Scientist: An arginine sits in a loop at this site, with aromatic side chains nearby. The target is an N-acetyltransferase domain-containing protein from Halalkalibacterium halodurans.

Its sequence is: MTIVHAEKKDAKEIHSVLHQAFDEYRYATPPTTALREAVSDIEQELTSGTQVLLYKHNDKCVGMVKFVVHDKQLYFFRLSVIPEARNQGIARRLIDHLMTLAKEQKCATVVCKVRADMAQNVAFYDSLGFANTKEEMMERSDGARLNVITMEYKLGGR

The starting minibinder, 92 residues long, is: DEEKETSADKVIKVARELLEKVRRRYPKADITLSIAREEDIVTITVRYGGRTILRIKVSEDDDDDDDDDYFRAIQLLKLAFKRLFRRLRRRR

Structure prediction before any mutation:
């Protein structure tokens, strides 16, 4: 099993993993926007500064994560593991790889955003050493209110 | 009358500020910014010399379970313009 950087030609495989991983949020309130992503959107992301790691097992992609590095910060999103590959430490290994990349690029932090009402996701990142550094209340156009947490891992000093 | 500024409006504002900054420093550079709105999606495209160097989509509603459209779009805009400034500086 290996972790590799995706290329534009991998967009269909990225799309497949994303949709399998996020299918459980199809009927969330509000629904995930992950399922609205098309293969062509992913191709464009890969040429516009978004990077993707793929986790491959026996030539099958079973996990992926998207990230952007800017201004000494690595922001990651769309962390995905297909249902049949879960509970095998794949998400943790992808994040560990992101930490290594962030250190190599001399980033100060690794950052993600999590909805506060998704307690399992918050607990997962907390268990990896991420700290809640900011909460923002957002009001959607239909009047619903969402609380979003910024979670950060501080890389060692320089 | 009192419409709140959407996340997409904030991203558009930053994009215009960055474009103006580049045009002031490099007035002969062929740089364009395009904004397209369809339903709740705003597409922002930056082109240099006819080539697309950035295309991002921003929902006018904040979302969602693990991605902040505003935060991501701002990071990508700043990255694209930083790369553009670097490219333009090296052509001197």
């Amino acid at each position: 099993m290996t972790i590799v950087h995706a290329e534009k030609k991998d967009a269909k495989e990225i799309h497949s993993v994303l949709h399998q991983a996020f299918d459980e949020y199809r009927y969330a309130t509000p629904p995930t926007t992950a399922l609205r992503e098309a293969v062509s959107d992913i191709e464009q992301e890969l040429t516009s500064g978004t990077q993707v790691l793929l986790y491959k097992h026996n030539d099958k992609c079973v996990g992926m994560v998207k990230f952007v590095v800017h201004d000494k910060q690595l922001y990651f999103f769309r962390l995905s593991v297909i249902p049949e590959a879960r509970n095998q430490g794949i998400a943790r290994r992808l994040i560990d790889h992101l930490m290594t990349l962030a250190k190599e690029q001399k980033c100060a932090t690794v950052v993600c955003k999590v909805r506060a009402d998704m307690a399992q996701n918050v607990a997962f990142y907390d268990s990896l050493g991420f700290a809640n550094t900011k909460e923002e209340m957002m009001e959607r156009s239909d009047g619903a209110r969402l609380n979003v947490i910024t979670m950060e891992y501080k890389l060692g000093g320089r | 009358d009192e419409e709140k500024e959407t996340s997409a409006d904030k991203v558009i504002k930053v994009a215009r500020e960055l474009l103006e900054k580049v045009r002031r420093r490099y007035p002969k550079a062929d740089i364009t910014l395009s904004i397209a709105r369809e339903e709740d999606i705003v597409t922002i495209t930056v082109r240099y010399g006819g080539r697309t160097i950035l295309r991002i989509k921003v929902s006018e509603d904040d979302d969602d379970d693990d991605d902040d459209d505003y935060f991501r779009a701002i990071q990508l805009l700043k990255l694209a313009f930083k790369r553009l400034f670097r490219r333009l500086r090296r052509r001197r």

Colleague: That is the target's Arg78, which forms salt bridges with the binder's aspartate-rich loop. All structures and binding outcomes here come from computation, not experiment. Each mutant of the binder is compared with the baseline, the best design so far.

Scientist: What happens with Asp66 to Met and Asp68 to Tyr in that loop, plus Arg72 to Phe in the second helix?

Colleague: The set is predicted to be damaging, and no reliable pose emerges. In the baseline, Asp66 and Asp68 pair with the target's Arg78 and Lys113, while Arg72 rests on its Tyr75 and Phe77. Losing those charge pairs may matter, but no mutation is isolated.

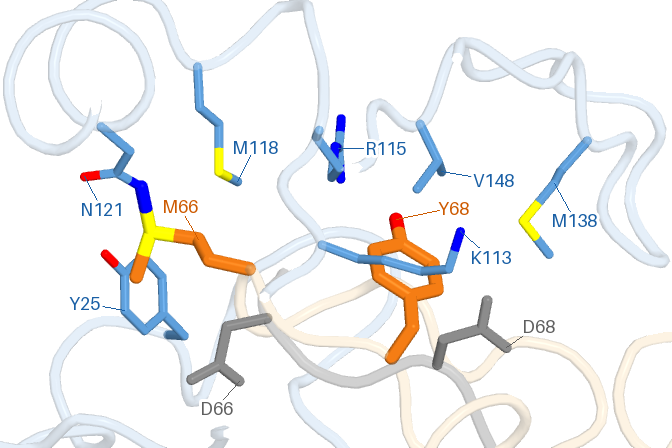
Asp66 to Met and Asp68 to Tyr near target Lys113, Arg115 and Met118, with old side chains gray, new ones orange and target residues blue. Here and below, any dashes link polar atoms that lie close in one sampled model; the text follows the consensus of the predictions, so the two can differ.

Scientist: And Phe71 to Leu, in the second helix?

Colleague: That is predicted to be damaging, with no dependable pose. Phe71 lies against the target's Tyr75 and Lys113, and leucine may offer too little surface to replace its ring.

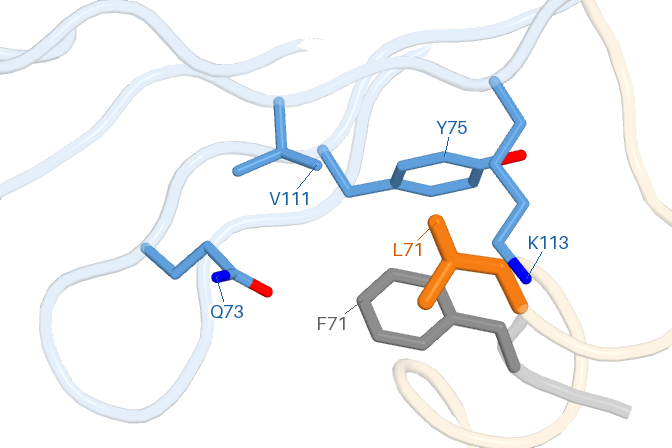
Phe71 to Leu beside target Tyr75 and Lys113.

Scientist: What about Phe71 to Trp?

Colleague: Tryptophan is predicted to be advantageous and enters the baseline. It keeps the contact with target Lys113 but leaves target Tyr75. The pose shifts, and binder Asp67 gains a hydrogen bond to the backbone of target Arg78, so the benefit may come from repositioning.

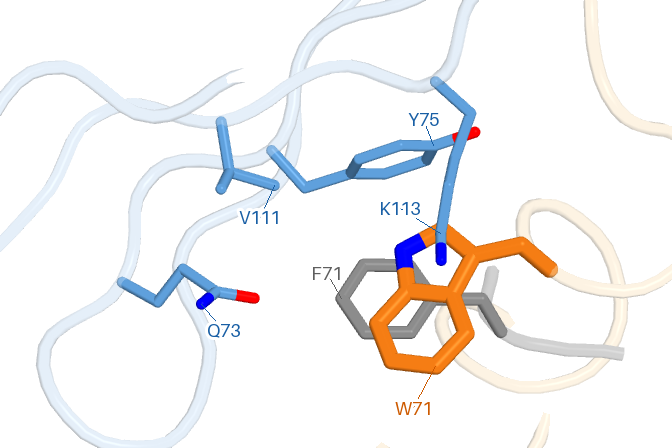
Phe71 to Trp beside target Tyr75 and Lys113.

Scientist: How does Arg55 to His fare, in the third strand?

Colleague: The prediction is that it is damaging, and the complex cannot be placed with confidence. Arg55 forms a salt bridge with the target's Asp41, which a shorter, mostly neutral histidine is unlikely to reproduce.

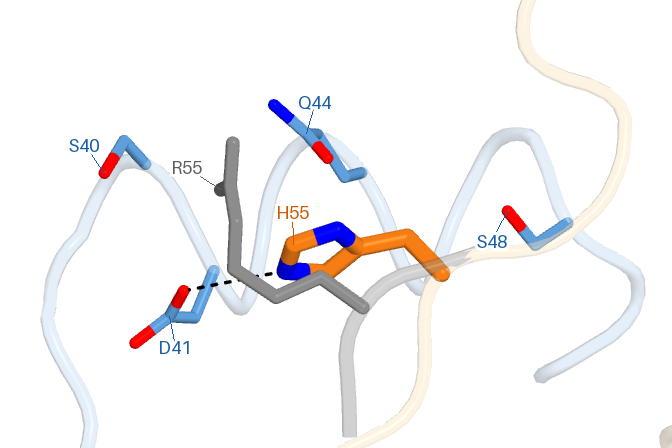
Arg55 to His near target Asp41 and Gln44.

Scientist: Suppose Arg55 to His comes with Asp64 to Pro in the loop and Gln75 to Tyr in the second helix?

Colleague: Together they are predicted to be advantageous, and all three carry forward. His55 hydrogen-bonds to target Asp41 and touches Gln44. Position 64 trades salt bridges with target Arg115 and Arg140 for packing against Ala28, Pro30 and Thr32, plus a backbone hydrogen bond to Arg115. The binder's new Tyr75 keeps glutamine's contact with the target's own Tyr75, adding Val68 and a hydrogen bond to Gln73. Since histidine alone is unfavorable, its companions presumably compensate or change its setting.

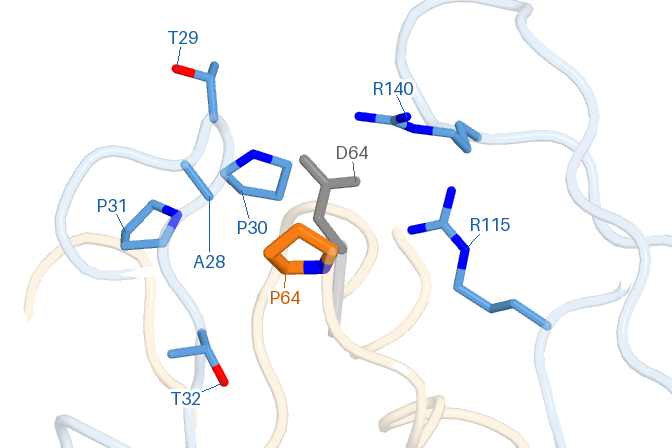
Asp64 to Pro near target Ala28, Pro30, Thr32 and Arg115.

Scientist: What does Asp67 to Val do in the loop?

Colleague: It is predicted to be severely damaging. Aspartate touches target Phe77 and hydrogen-bonds to the Arg78 backbone, whereas valine moves over to the target's Lys113, Val114, Arg115 and Val148. That packing seems a poor substitute for a polar anchor.

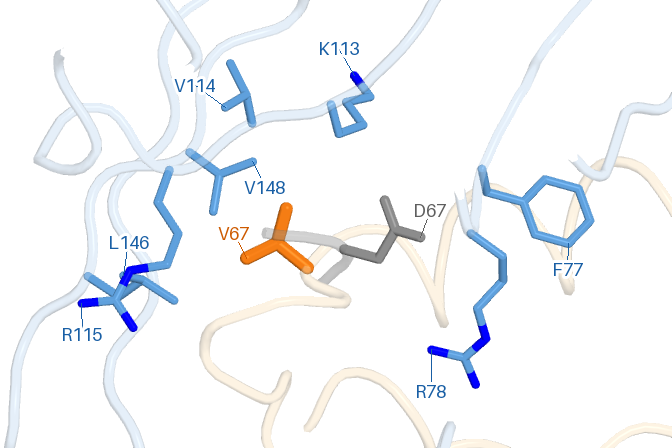
Asp67 to Val among target Phe77, Arg78, Lys113 and Val148.

Scientist: And the binder's Tyr75 to Phe?

Colleague: Removing that hydroxyl is predicted to be highly damaging. The ring still meets the target's Val68 and Tyr75, but the hydrogen bond to its Gln73 disappears, suggesting that this bond matters greatly.

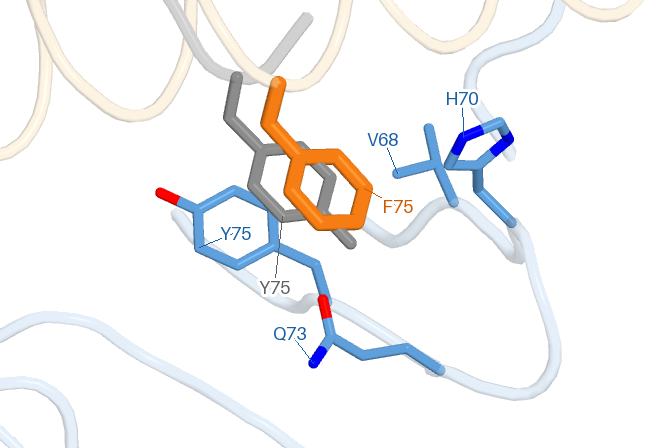
Binder Tyr75 to Phe beside target Val68, Gln73 and Tyr75.

Scientist: What if Tyr75 to Phe joins Asp69 to Glu and Arg72 to Ala, all in that helix?

Colleague: This mutant is predicted to be very damaging and has no credible pose. Baseline Asp69 hydrogen-bonds to target Thr33, and Arg72 leans on target Phe77, though close to the like-charged Arg78. Any relief of repulsion fails to rescue the set, and the missing hydroxyl is already costly alone.

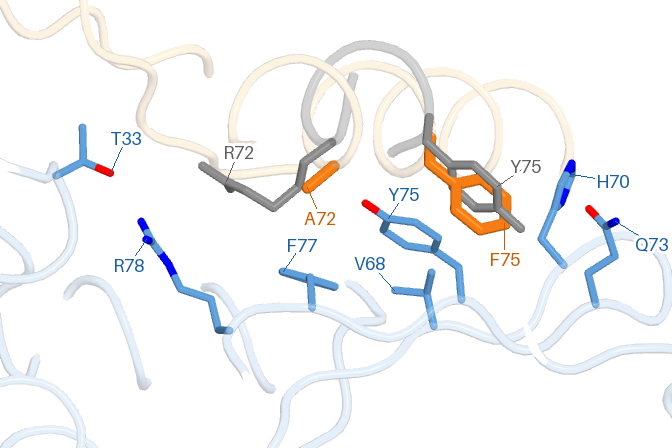
Tyr75 to Phe and Arg72 to Ala near target Gln73, Phe77 and Arg78.

Scientist: How about Asp62 to Glu and Asp65 to Glu in the loop, with Leu79 to His in the second helix?

Colleague: The combination is predicted to be damaging. Position 62 leaves its salt bridge with target Arg140 for Met138 and Leu146. Position 65 stays against target Phe22 and Tyr25 but loses its bonds to Thr32 and Arg78. Position 79 keeps target Val68, exchanging His70 packing for a hydrogen bond to the Val69 backbone. Both acids keep their charge yet lose their partners, so length may matter, though the blame cannot be divided.

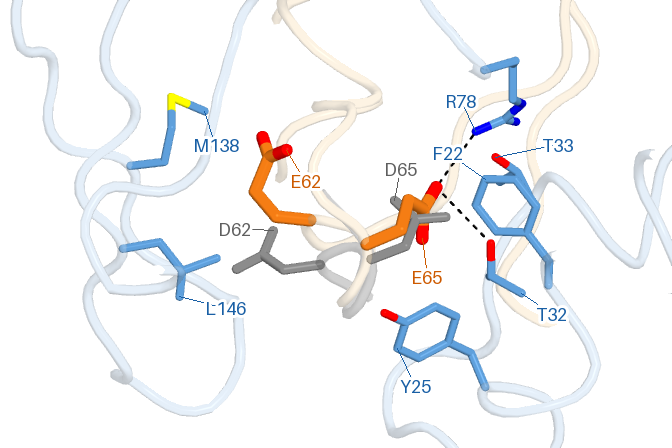
Asp65 to Glu and Asp62 to Glu near target Phe22, Tyr25, Arg78 and Met138.

Scientist: What comes of Glu60 to Ala, earlier in the loop?

Colleague: Alanine is predicted to be advantageous, so the baseline takes it. Neither side chain touches the target consistently. Neighboring Asp61 leaves target Pro30 and hydrogen-bonds to the Ser141 backbone, so the effect is probably indirect.

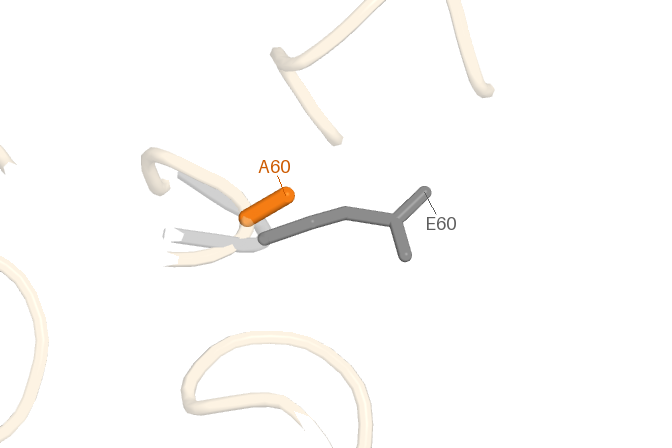
Glu60 to Ala, with no target residue close enough to draw.

Scientist: And Asp69 to Glu alone?

Colleague: It is predicted to be strongly damaging. Glutamate retains the packing and hydrogen bond with target Thr33, even adding a bond to its backbone, so local contacts don't explain this. Elsewhere, binder Ser7, Lys10 and Asp61 lose contacts with target Met138, Glu139 and Ser141. Perhaps the extra length displaces the binder.

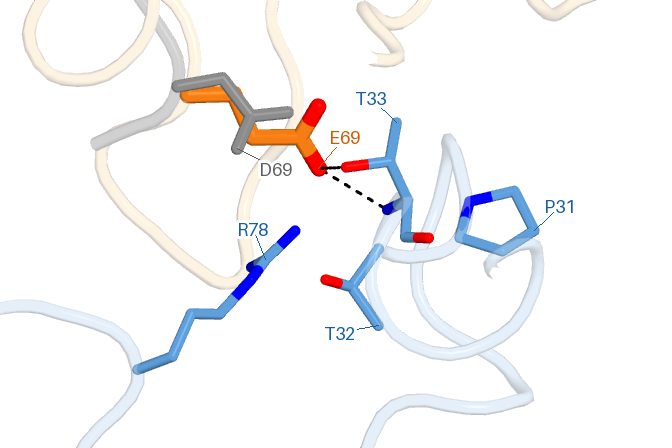
Asp69 to Glu near target Thr33 and Arg78.

Scientist: What about Asp9 to Glu in the first helix, together with Asp67 to Val and Asp69 to Glu?

Colleague: Those are predicted to be heavily damaging. Position 9 has no stable target contact either way. Position 67 gives up what is now a salt bridge with target Arg78 to touch Lys113 and Val148, while Glu69 hydrogen-bonds to target Thr33 without packing against it. Either of the latter mutations could account for the decline.

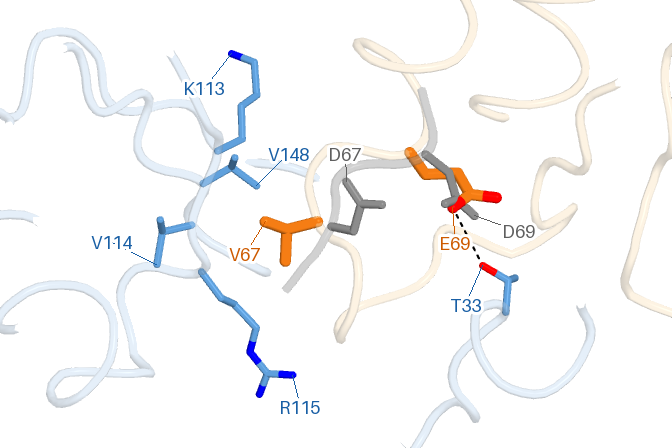
Asp67 to Val and Asp69 to Glu near target Thr33, Lys113 and Val148, with the old binder laid onto the new pose.

Scientist: Take Ser7 to Ile in the first helix, Asp65 to Val in the loop and Lys82 to Ser in the second helix.

Colleague: That mutant is predicted to be damaging. Ile7 touches target Met138 just as serine does. Val65 abandons the target's Phe22, Tyr25 and Arg78, only grazing Thr32 and its surroundings, and Ser82 hardly reaches target His70, where lysine packs. Either loss could contribute.

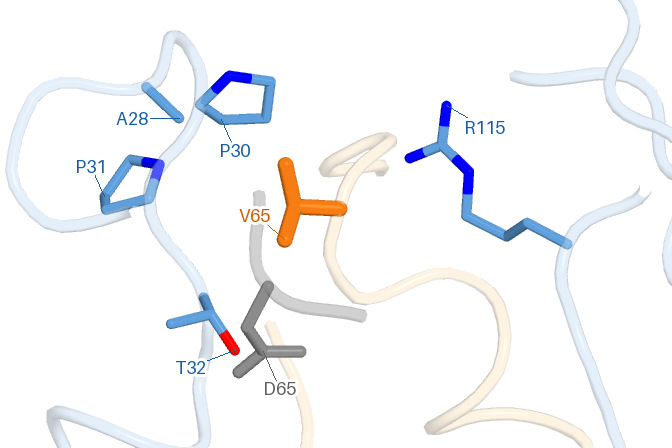
Asp65 to Val near target Ala28, Pro30, Thr32 and Arg115, with the old binder laid onto the new pose.

Scientist: How does Asp67 to Val alone fare now that the baseline has Ala60?

Colleague: Here it is predicted to be damaging, though less drastically than before. Valine contacts the target's Arg115, Leu146 and Val148 and forfeits the Arg78 salt bridge. On both baselines, this position seems to need a polar link to that arginine.

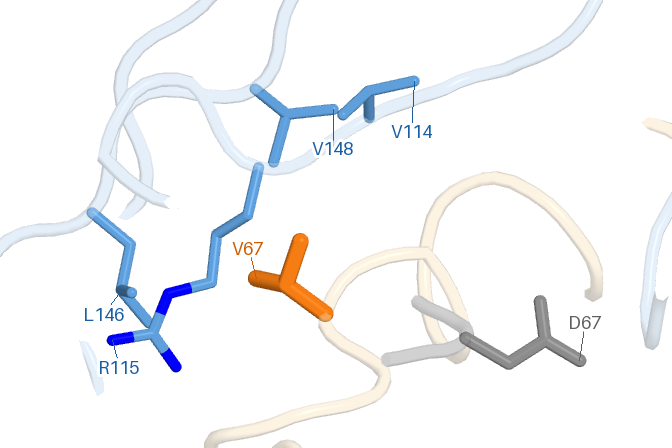
Asp67 to Val near target Arg115, Leu146 and Val148, with the old binder laid onto the new pose.

Scientist: And Lys57 to Glu in the third strand, Asp63 to Glu in the loop and Arg83 to Gln in the second helix?

Colleague: They are predicted to be badly damaging, leaving no trustworthy pose. Lys57 pairs with target Asp41 and lies against Glu37, so reversing its charge plausibly causes repulsion. Also at stake are Asp63's backbone hydrogen bond to target Arg115 and Arg83's bonds to target Val69 and His70. The separate effects are unknown.

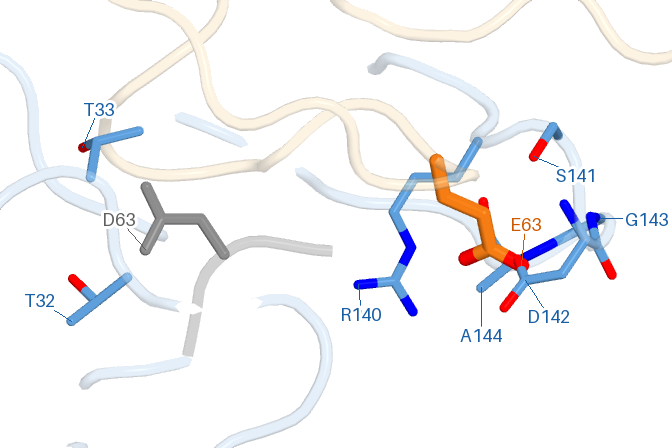
Asp63 to Glu near target Thr32, Thr33 and Arg140, with the mutant laid onto the earlier design's pose.

Scientist: What about Glu39 to Asp and Asp40 to Gly, in the loop before the second strand, with Trp71 to Phe?

Colleague: The trio is predicted to be advantageous and is kept. Position 39 loses a salt bridge with target Arg36 and only brushes Pro31, which position 40 no longer touches. Phe71 retains tryptophan's contacts with the target's Lys113, Glu136 and Val148 and adds Met138, while binder Arg72 gains target Tyr75. The smaller ring may suit this pose, but it cannot be credited alone.

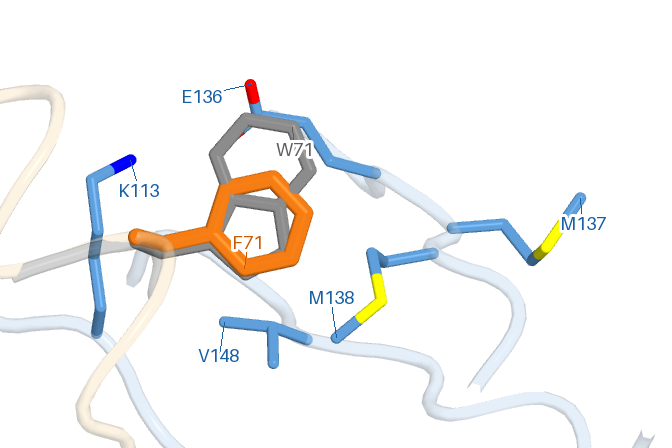
Trp71 to Phe among target Lys113, Glu136, Met138 and Val148.

Scientist: Which design comes out best overall?

Colleague: That last mutant, predicted to be far better than the start, with a confidently modelled interface. It carries Asp39, Gly40, His55, Ala60, Pro64 and Tyr75, with Phe71 restored.

Its sequence is: DEEKETSADKVIKVARELLEKVRRRYPKADITLSIAREDGIVTITVRYGGRTILHIKVSADDDPDDDDDYFRAIYLLKLAFKRLFRRLRRRR

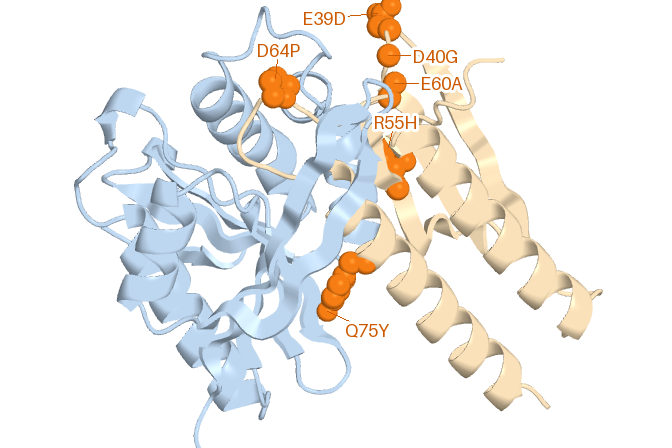
The final complex, with the target pale blue, the binder pale orange and side chains that differ from the start as orange spheres.

Scientist: So what does this target want from a binder?

Colleague: The predictions favor short acids at binder positions 67 and 69, facing target Arg78 and Thr33. They favor an aromatic ring at 71 against target Lys113, and tyrosine at 75, with its hydroxyl reaching target Gln73. Evidence from combined mutations also supports Asp65 by target Phe22 and Tyr25, Lys57 by target Asp41, and His55 when accompanied by Pro64 and Tyr75. Alanine is preferred over glutamate at 60. The predictions argue against valine at 67, glutamate at 69, leucine at 71, phenylalanine at 75 and, less certainly, a negative charge at 57.